The target is a YCII-related domain-containing protein from Mycobacteriaceae.

Target sequence: MTATDARKELAETGHPGGPIYFACFTRRGNTSLADIERAFPPHKQWIADQEAAGRIVVAGPFLADDLTWDGDGLIVFRLDSAADARRLADQDPMHVQGLRTFEIVPWQLNEGFFRVGLTFSNGAFKFA

Starting nanobody, numbered sequentially along the chain: QVQLQESGGGLVQAGDSLRLSCAASGRTDDIDGMGWFRQAPGKEREFVAASGFFIIIDDSVKGRFTISRNNAKNTVYLQMNSLKPEDTAVYYCVADVDPGEGGEPSDEEDRYWGQGTQVTVSS

Computed backbone of the complex, before any changes:
């Protein structure tokens, strides 16, 4: 069942849910942080490409309590199925090289907000 | 081109602290990360810590070493506490430079290295 089909069926039953996304939990496990650090730039570029194509809703690192990064992250895909999300996640340079493993979990965005600032003169975007 | 100058190395006793500094000069506007590697005699160069989009501290020194930056001075610091003889190495500063439009994401040509500073920890 696709995300589109699921939302359509829920709407027919009177369940007004938000969009369904696919959360990718990606973990370094026993990979050294040196290998993660070296692989991060091509991973960052791949993320930017998917974001520009509209396939990523949000992405970012999980941080430890001391706010340092241990190599783990979350990527939320805008795709139609978990299978599509797994195929896209398989293309991440971190996953291609076996440096991280991942799990895809369907996730429905029902609540939240963002506040943003836009500066017309320089086209700047900021989170408020 | 970016030039890196390390300072603060030396000979200390086990349990002591040292603070390494590395100042970047030249074309520094495009630096998006700075960090530290080390190399002990007869061993491969290994990652220690980096400060860029994230703060990363290698598992081997976590809890003993911290990294900080002063972006206005283009300087990175490595605070090394509770030093052990195993920390004896030449410590190298690195800086990563944004590869510019149309280029590949970071490769070795976009990373600059300092000359290194010796840290020796006696038992």
């Amino acid at each position: 069942m696709t995300a589109t089909d699921a939302r359509k069926e829920l709407a027919e039953t009177g369940h007004p849910g938000g969009p369904i996304y696919f959360a990718c939990f990606t973990r370094r496990g026993n990979t050294s942080l040196a290998d993660i650090e070296r692989a991060f730039p091509p991973h960052k570029q791949w993320i930017a490409d998917q974001e520009a194509a509209g396939r990523i809703v949000v992405a970012g690192p999980f941080l430890a309590d001391d706010l340092t990064w241990d190599g783990d992250g979350l990527i939320v895909f805008r795709l139609d199925s978990a299978a599509d999300a797994r195929r896209l996640a398989d293309q991440d340079p971190m996953h291609v090289q076996g440096l991280r493993t991942f799990e895809i979990v369907p996730w429905q965005l029902n609540e939240g907000f963002f506040r943003v600032g836009l500066t017309f003169s320089n086209g700047a975007f900021k989170f408020a | 081109q970016v030039q890196l100058q390390e300072s603060g190395g030396g000979l200390v006793q086990a349990g002591d602290s040292l603070r390494l500094s590395c100042a970047a000069s030249g074309r520094t506007d495009d630096i998006d990360g700075m960090g530290w590697f080390r190399q002990a005699p007869g061993k491969e160069r290994e990652f220690v810590a980096a400060s860029g989009f994230f703060i990363i501290i290698d598992d081997s020194v976590k809890g003993r070493f911290t990294i900080s930056r002063n972006n206005a001075k283009n300087t990175v610091y490595l605070q090394m506490n509770s030093l052990k003889p195993e920390d004896t190495a030449v410590y190298y500063c690195v800086a990563d430079v944004d590869p510019g439009e149309g280029g590949e994401p970071s490769d070795e040509e976009d990373r600059y290295w300092g000359q290194g500073t010796q840290v020796t920890v006696s038992s």

All structures and binding outcomes here are predictions from modelled interfaces, not measurements.

## Design 1: I57V and D107Y

With I57V and D107Y in place, the binder is predicted to outbind the starting nanobody by a wide margin. In CDR3, D107 has no stable partner, whereas Y107 lies against E37, R38 and P41 on a target helix and hydrogen bonds to E37, including its backbone. In CDR2, residue 57 only grazes the target before and after. The tyrosine, offering both a broad ring and a hydroxyl, is the likelier contributor, although it is not tested alone. This becomes the working design.

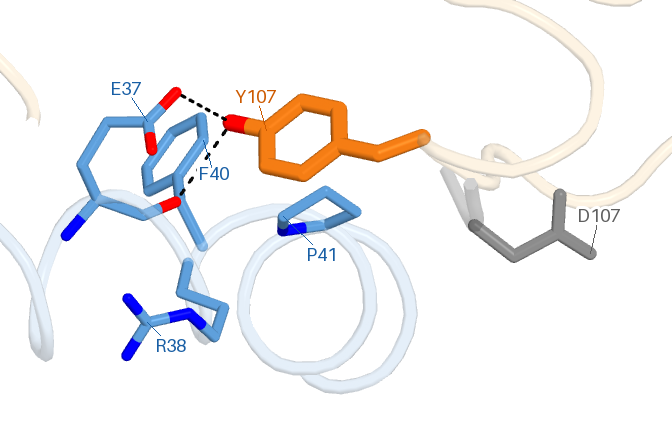
D107Y beside target E37, R38, F40 and P41, with the old side chain gray, the new one orange and target residues blue. Each close-up shows one of several predicted models, with close polar atoms joined by dashes; the text counts only contacts that most of the models share.

## Design 2: F53Y, D58F and R111G

Once F53Y, D58F and R111G are introduced, binding is expected to fall far below that of the working design. Previously, CDR2 residue F53 rests against target K44, D58 brushes target L33 and A34, and CDR3 residue R111 forms a salt bridge with target E37. The variant cannot be placed reliably, so its contacts are unknown. Glycine cannot supply that salt bridge, which may contribute. The mutations are discarded.

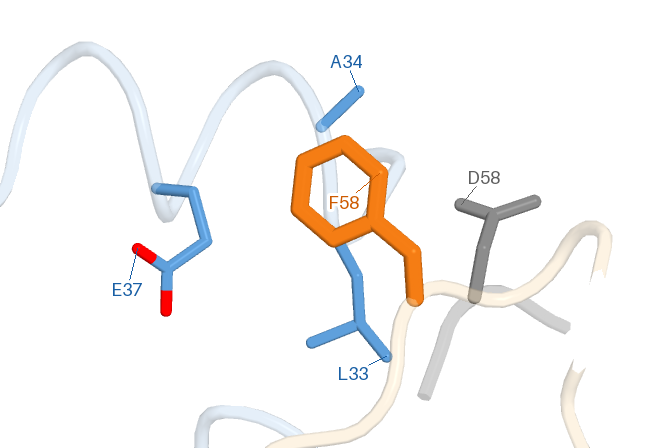
D58F with target L33, A34 and E37.

## Design 3: I55V, Y107R and R111Y

Carrying I55V, Y107R and R111Y, the binder is predicted to bind much less readily. In the working design, CDR2 residue I55 touches target T68 and makes a backbone hydrogen bond with W69, while Y107 and R111 both engage target E37. Again no dependable complex emerges. Replacing both of these partners of E37 is a plausible cause, and the working design stands.

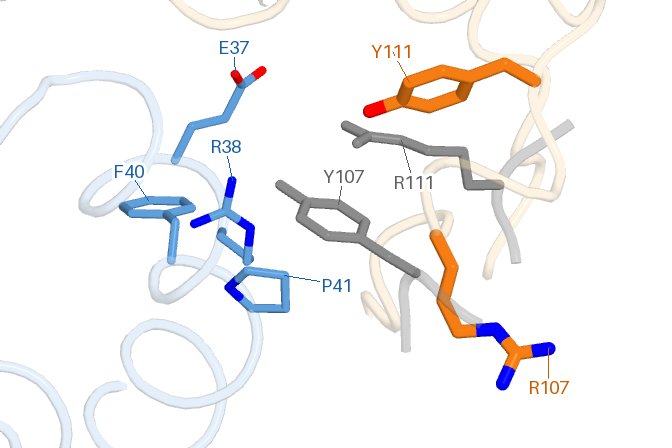
Y107R and R111Y with target E37, R38, F40 and P41.

## Design 4: I55N and P105D

Here I55N and P105D are examined, and predicted binding is greatly diminished. N55 keeps the backbone bond to target W69 but loses the contact with T68. In CDR3, P105 sits against target Q45, which D105 scarcely reaches. Nearby Y107 also loses its contact with target R38 and its bond to the E37 backbone. Proline restricts backbone motion, so its removal may unsettle the loop. Neither mutation is kept.

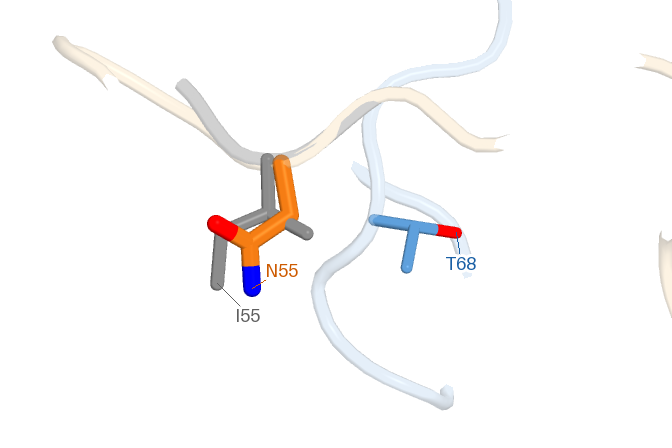
I55N beside target T68.

## Design 5: D59Q and P105S

The D59Q and P105S mutations severely compromise predicted affinity. D59, in CDR2, forms a salt bridge with target R28 that neutral glutamine cannot reproduce, and serine replaces the proline ring next to target Q45. Either change could matter, but the modelled complex is too uncertain to say which. The working design is retained.

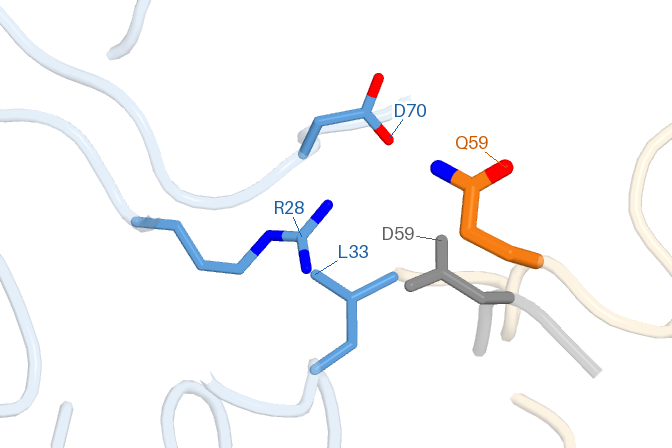
D59Q with target R28, L33 and D70.

## Design 6: I56T and D59E

For the I56T and D59E mutant, modelled binding is sharply diminished. CDR2 residue I56 nestles against target L33 and W69, while the smaller, more polar threonine reaches only L33. E59 preserves the salt bridge with target R28, and framework K62 gains a hydrogen bond to target T68. With the charge pair intact, lost hydrophobic contact at position 56 is the likelier explanation. Both mutations are dropped.

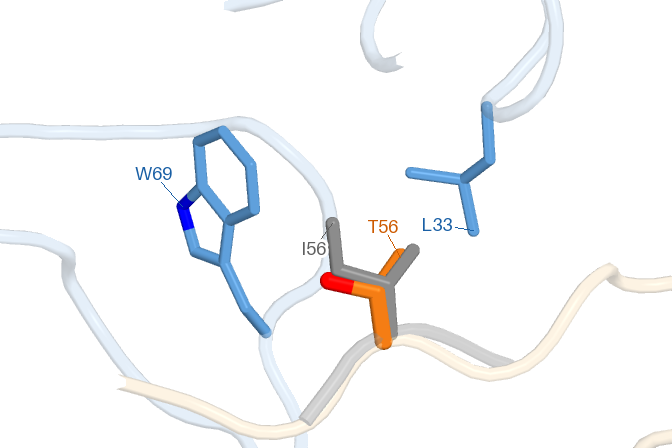
I56T with target L33 and W69.

## Design 7: G52Y, F53E and F54V

With G52Y, F53E and F54V in CDR2, the binder is predicted to outbind the working design. G52 has no lasting contact, but Y52 lies against target E37 and F40 and hydrogen bonds to E37. Where F53 merely touches target K44, E53 adds a salt bridge to it and also meets F40. V54 retains the contacts of F54 with target F40 and W69 and adds P61.

Y107 loses its contact with target P41 and some of its hold on E37, while binder F47, I56 and P105 gain contacts along that helix. The improvement probably reflects better matching of polar groups without sacrificing hydrophobic contact. All three mutations enter the working design.

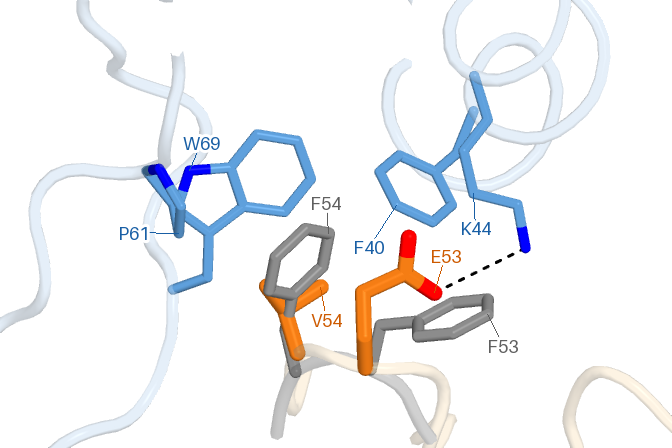
F54V and F53E with target F40, K44, P61 and W69.

## Design 8: Y52F, E53W and I56L

Once Y52F, E53W and I56L are made, binding is expected to decrease steeply. F52 still touches target F40 but, lacking a hydroxyl, cannot hydrogen bond to E37. W53 abandons target K44 for P61 and W69. L56 keeps the contacts of I56 and adds target F40, and Y107 recovers its earlier contacts. These gains apparently cannot repay the lost hydrogen bond and salt bridge, and the working design is unchanged.

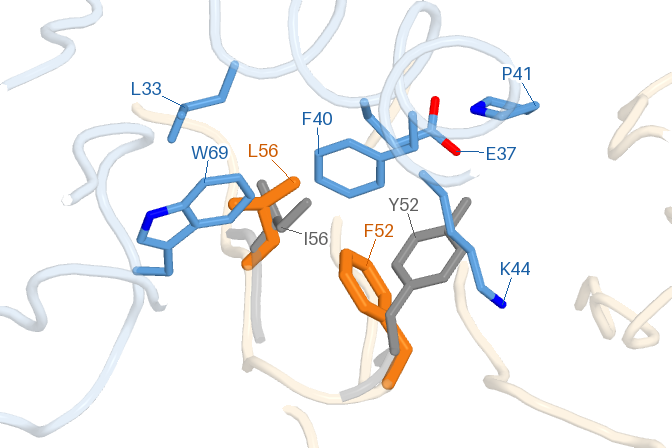
I56L and Y52F with target L33, E37, F40, P41, K44 and W69.

## Design 9: G33S, P105D and R111D

Bearing G33S, P105D and R111D, the binder is predicted to bind far less readily. CDR1 residue 33 makes no consistent contact in either form. D105 loses the proline's contacts with target P41 and Q45, and D111 loses the salt bridge with target E37, which an acid would tend to repel. Binder D32 also loses its salt bridge with target K44. The two new acids are the likely culprits, and nothing is carried forward.

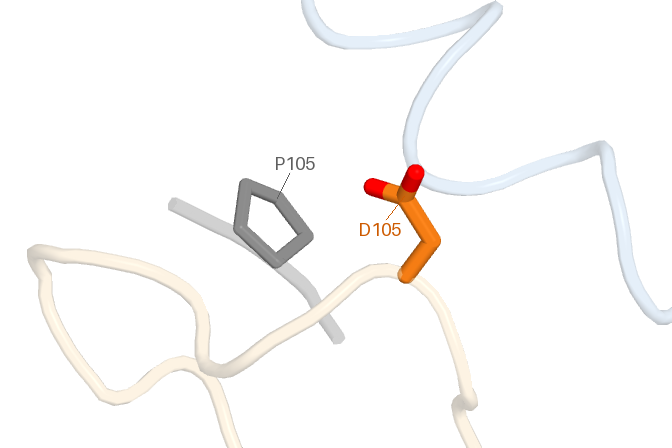
P105D, with the old binder laid onto the new pose and no target residue close enough to be drawn.

## Design 10: I55N and D96R

Here I55N is paired with D96R, and predicted binding is enhanced. As before, N55 gives up target T68 but keeps the backbone bond to W69. In CDR3, D96 holds a negative charge near target E37; R96 removes that mismatch and leans against target P41. Binder A50 gains contact with E37, while P105 leaves target P41 and Q45.

Relief of repulsion is a reasonable explanation for the gain. Since I55N can accompany an improvement, P105D also looks the likelier fault in design 4, though the backgrounds differ. Both mutations join the working design.

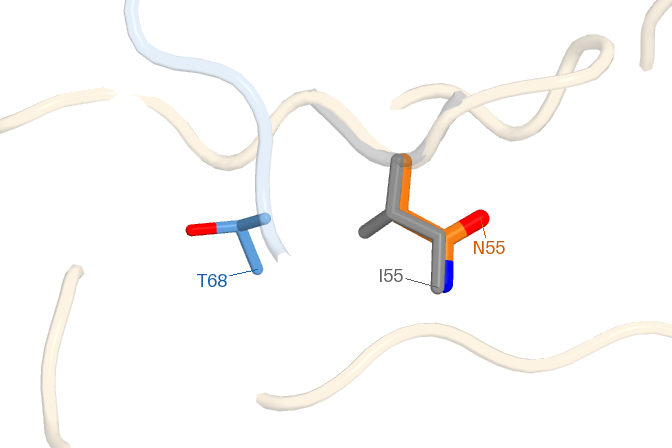
I55N next to target T68.

## Design 11: E53W and N55G

The E53W and N55G mutations greatly compromise predicted affinity. W53 keeps contact with target F40 and reaches P61 and W69, but forfeits the salt bridge with K44. G55 retains the backbone bond to target W69, although glycine may loosen the loop. Binder V54 trades target P61 for L63. As in design 8, extra aromatic surface seems a poor substitute for the charge pair. The working design stays.

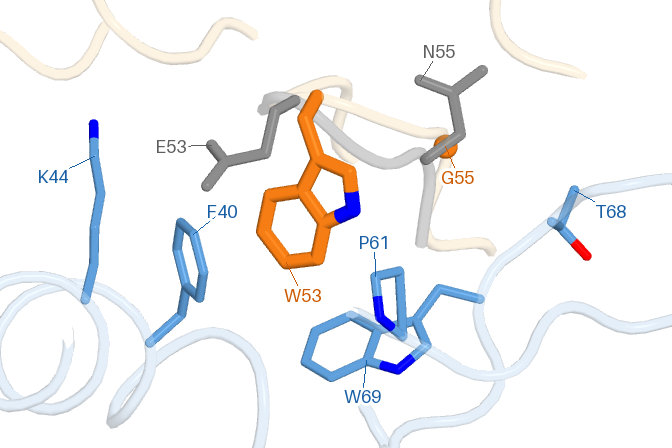
E53W and N55G with target F40, K44, P61, T68 and W69.

## Design 12: Y52M and R96V

In the Y52M and R96V mutant, computed binding is heavily diminished. Y52 spans target E37, F40 and P41, whereas M52 touches only F40 and loses the hydrogen bond to E37. The short V96 hardly reaches target P41, and the salt bridge from binder D32 to target K44 disappears. Nonpolar replacements appear ill suited to this charged helix, and neither is adopted.

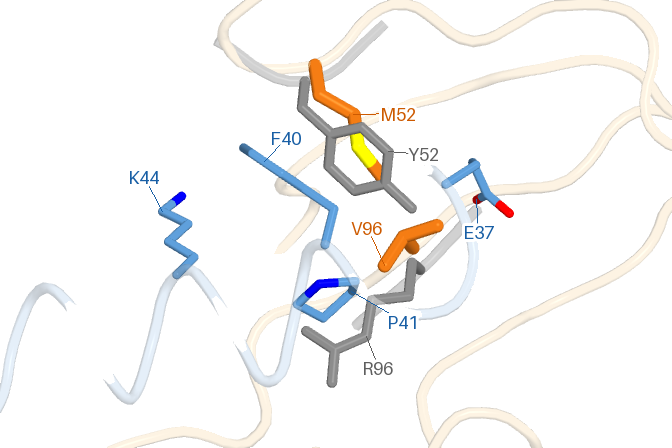
Y52M and R96V with target E37, F40, P41 and K44.

## Design 13: Y52F and Y107H

With Y52F and Y107H in place, the binder is predicted to underperform the working design. F52 touches target F40 and W69 but loses E37 and P41. H107 stays against target R38 without the hydrogen bond that Y107 now makes there. Binder R96 gains a salt bridge with target E37, while D32 loses its own with K44. The result suggests that one or both tyrosine hydroxyls matter, and the tyrosines remain.

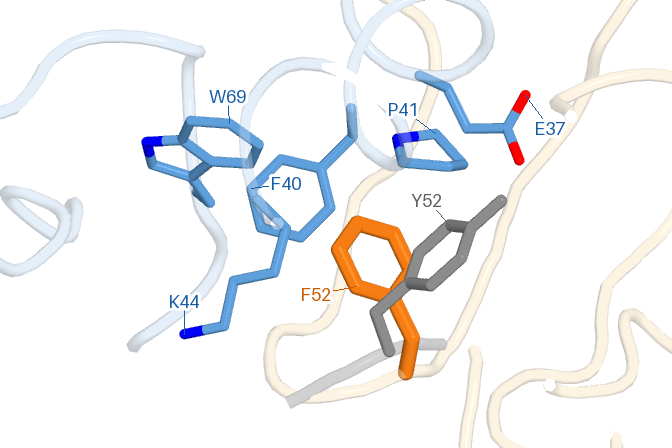
Y52F with target E37, F40, P41, K44 and W69.

## Design 14: D32G and V57Y

Once D32G and V57Y are introduced, binding is expected to decrease substantially. In CDR1, the salt bridge from D32 to target K44 gives way to a backbone hydrogen bond. Y57, like the valine, only skims target L33, yet neighboring N55 loses its backbone bond to target W69 and V54 leaves P61. The bulky ring may displace CDR2. New bonds from binder R96 to target E37 and R38 do not appear to compensate, and the variant is set aside.

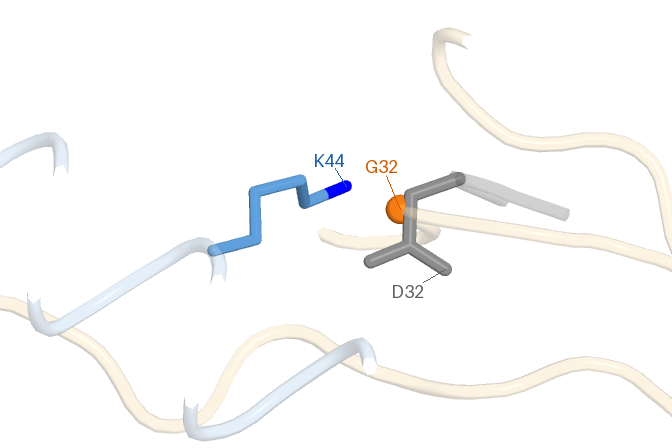
D32G beside target K44.

## Design 15: A50Y and D59L

Carrying A50Y and D59L in CDR2, the binder is predicted to bind much less readily. Y50 touches target E37 as the alanine does, but Y52 loses both its contact and its hydrogen bond there, perhaps through crowding. L59 meets target L33 and avoids the like charge of D70, at the cost of the salt bridge with R28. Binder D32 also parts from target K44. Neither mutation is retained.

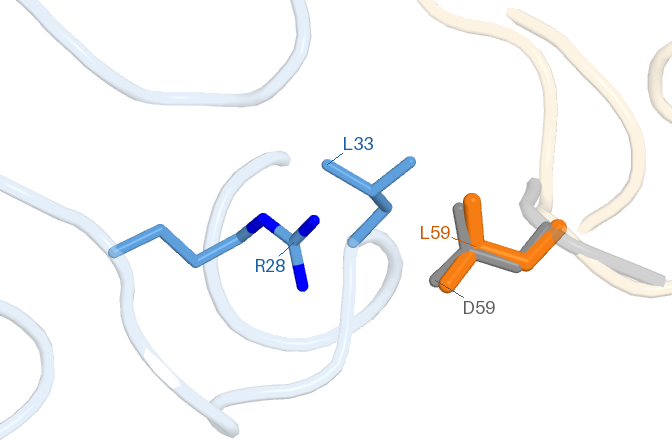
D59L with target R28 and L33.

## The final design

Design 10 is the best overall, with a confidently modelled interface and far stronger predicted binding than the start. It carries G52Y, F53E, F54V, I55N, I57V, D96R and D107Y.

Final sequence: QVQLQESGGGLVQAGDSLRLSCAASGRTDDIDGMGWFRQAPGKEREFVAASYEVNIVDDSVKGRFTISRNNAKNTVYLQMNSLKPEDTAVYYCVARVDPGEGGEPSYEEDRYWGQGTQVTVSS

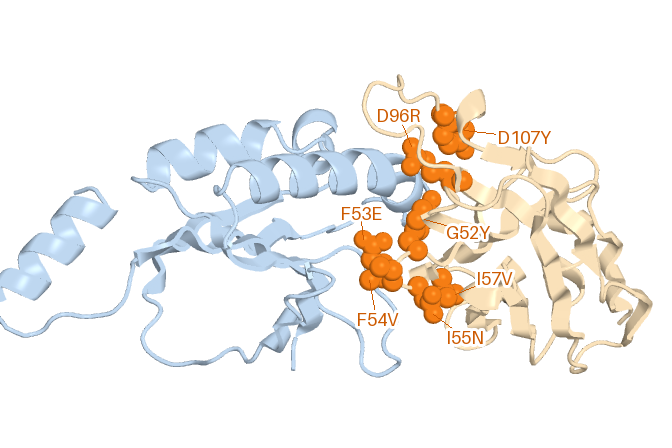
The whole final complex, with the target pale blue, the binder pale orange and side chains that differ from the start shown as orange spheres.

## What the target wants from a binder

The predictions favor a binder that covers the target's helix while satisfying its charges. Target E37 is central, taking a hydrogen bond from binder Y52 and a salt bridge from R111. Arginine is preferred at nearby position 96, against target P41, and tyrosine at 107, against R38. Binder acids D32 and E53 pair with target K44, as D59 does with R28, while binder K62 pairs with target D70.

Hydrophobic side chains suit the rest: binder F47 against target L33 and A34, V54 against P61 and W69, and I56 between L33 and W69. Position 55 contributes through its backbone bond to target W69.

The predictions disfavor acids near target E37, nonpolar replacements for binder Y52, tryptophan at 53, loss of the charge at 32, 59 or 111, replacement of P105, and bulky rings at 50 or 57. Because every design combines mutations, each of these preferences remains an inference.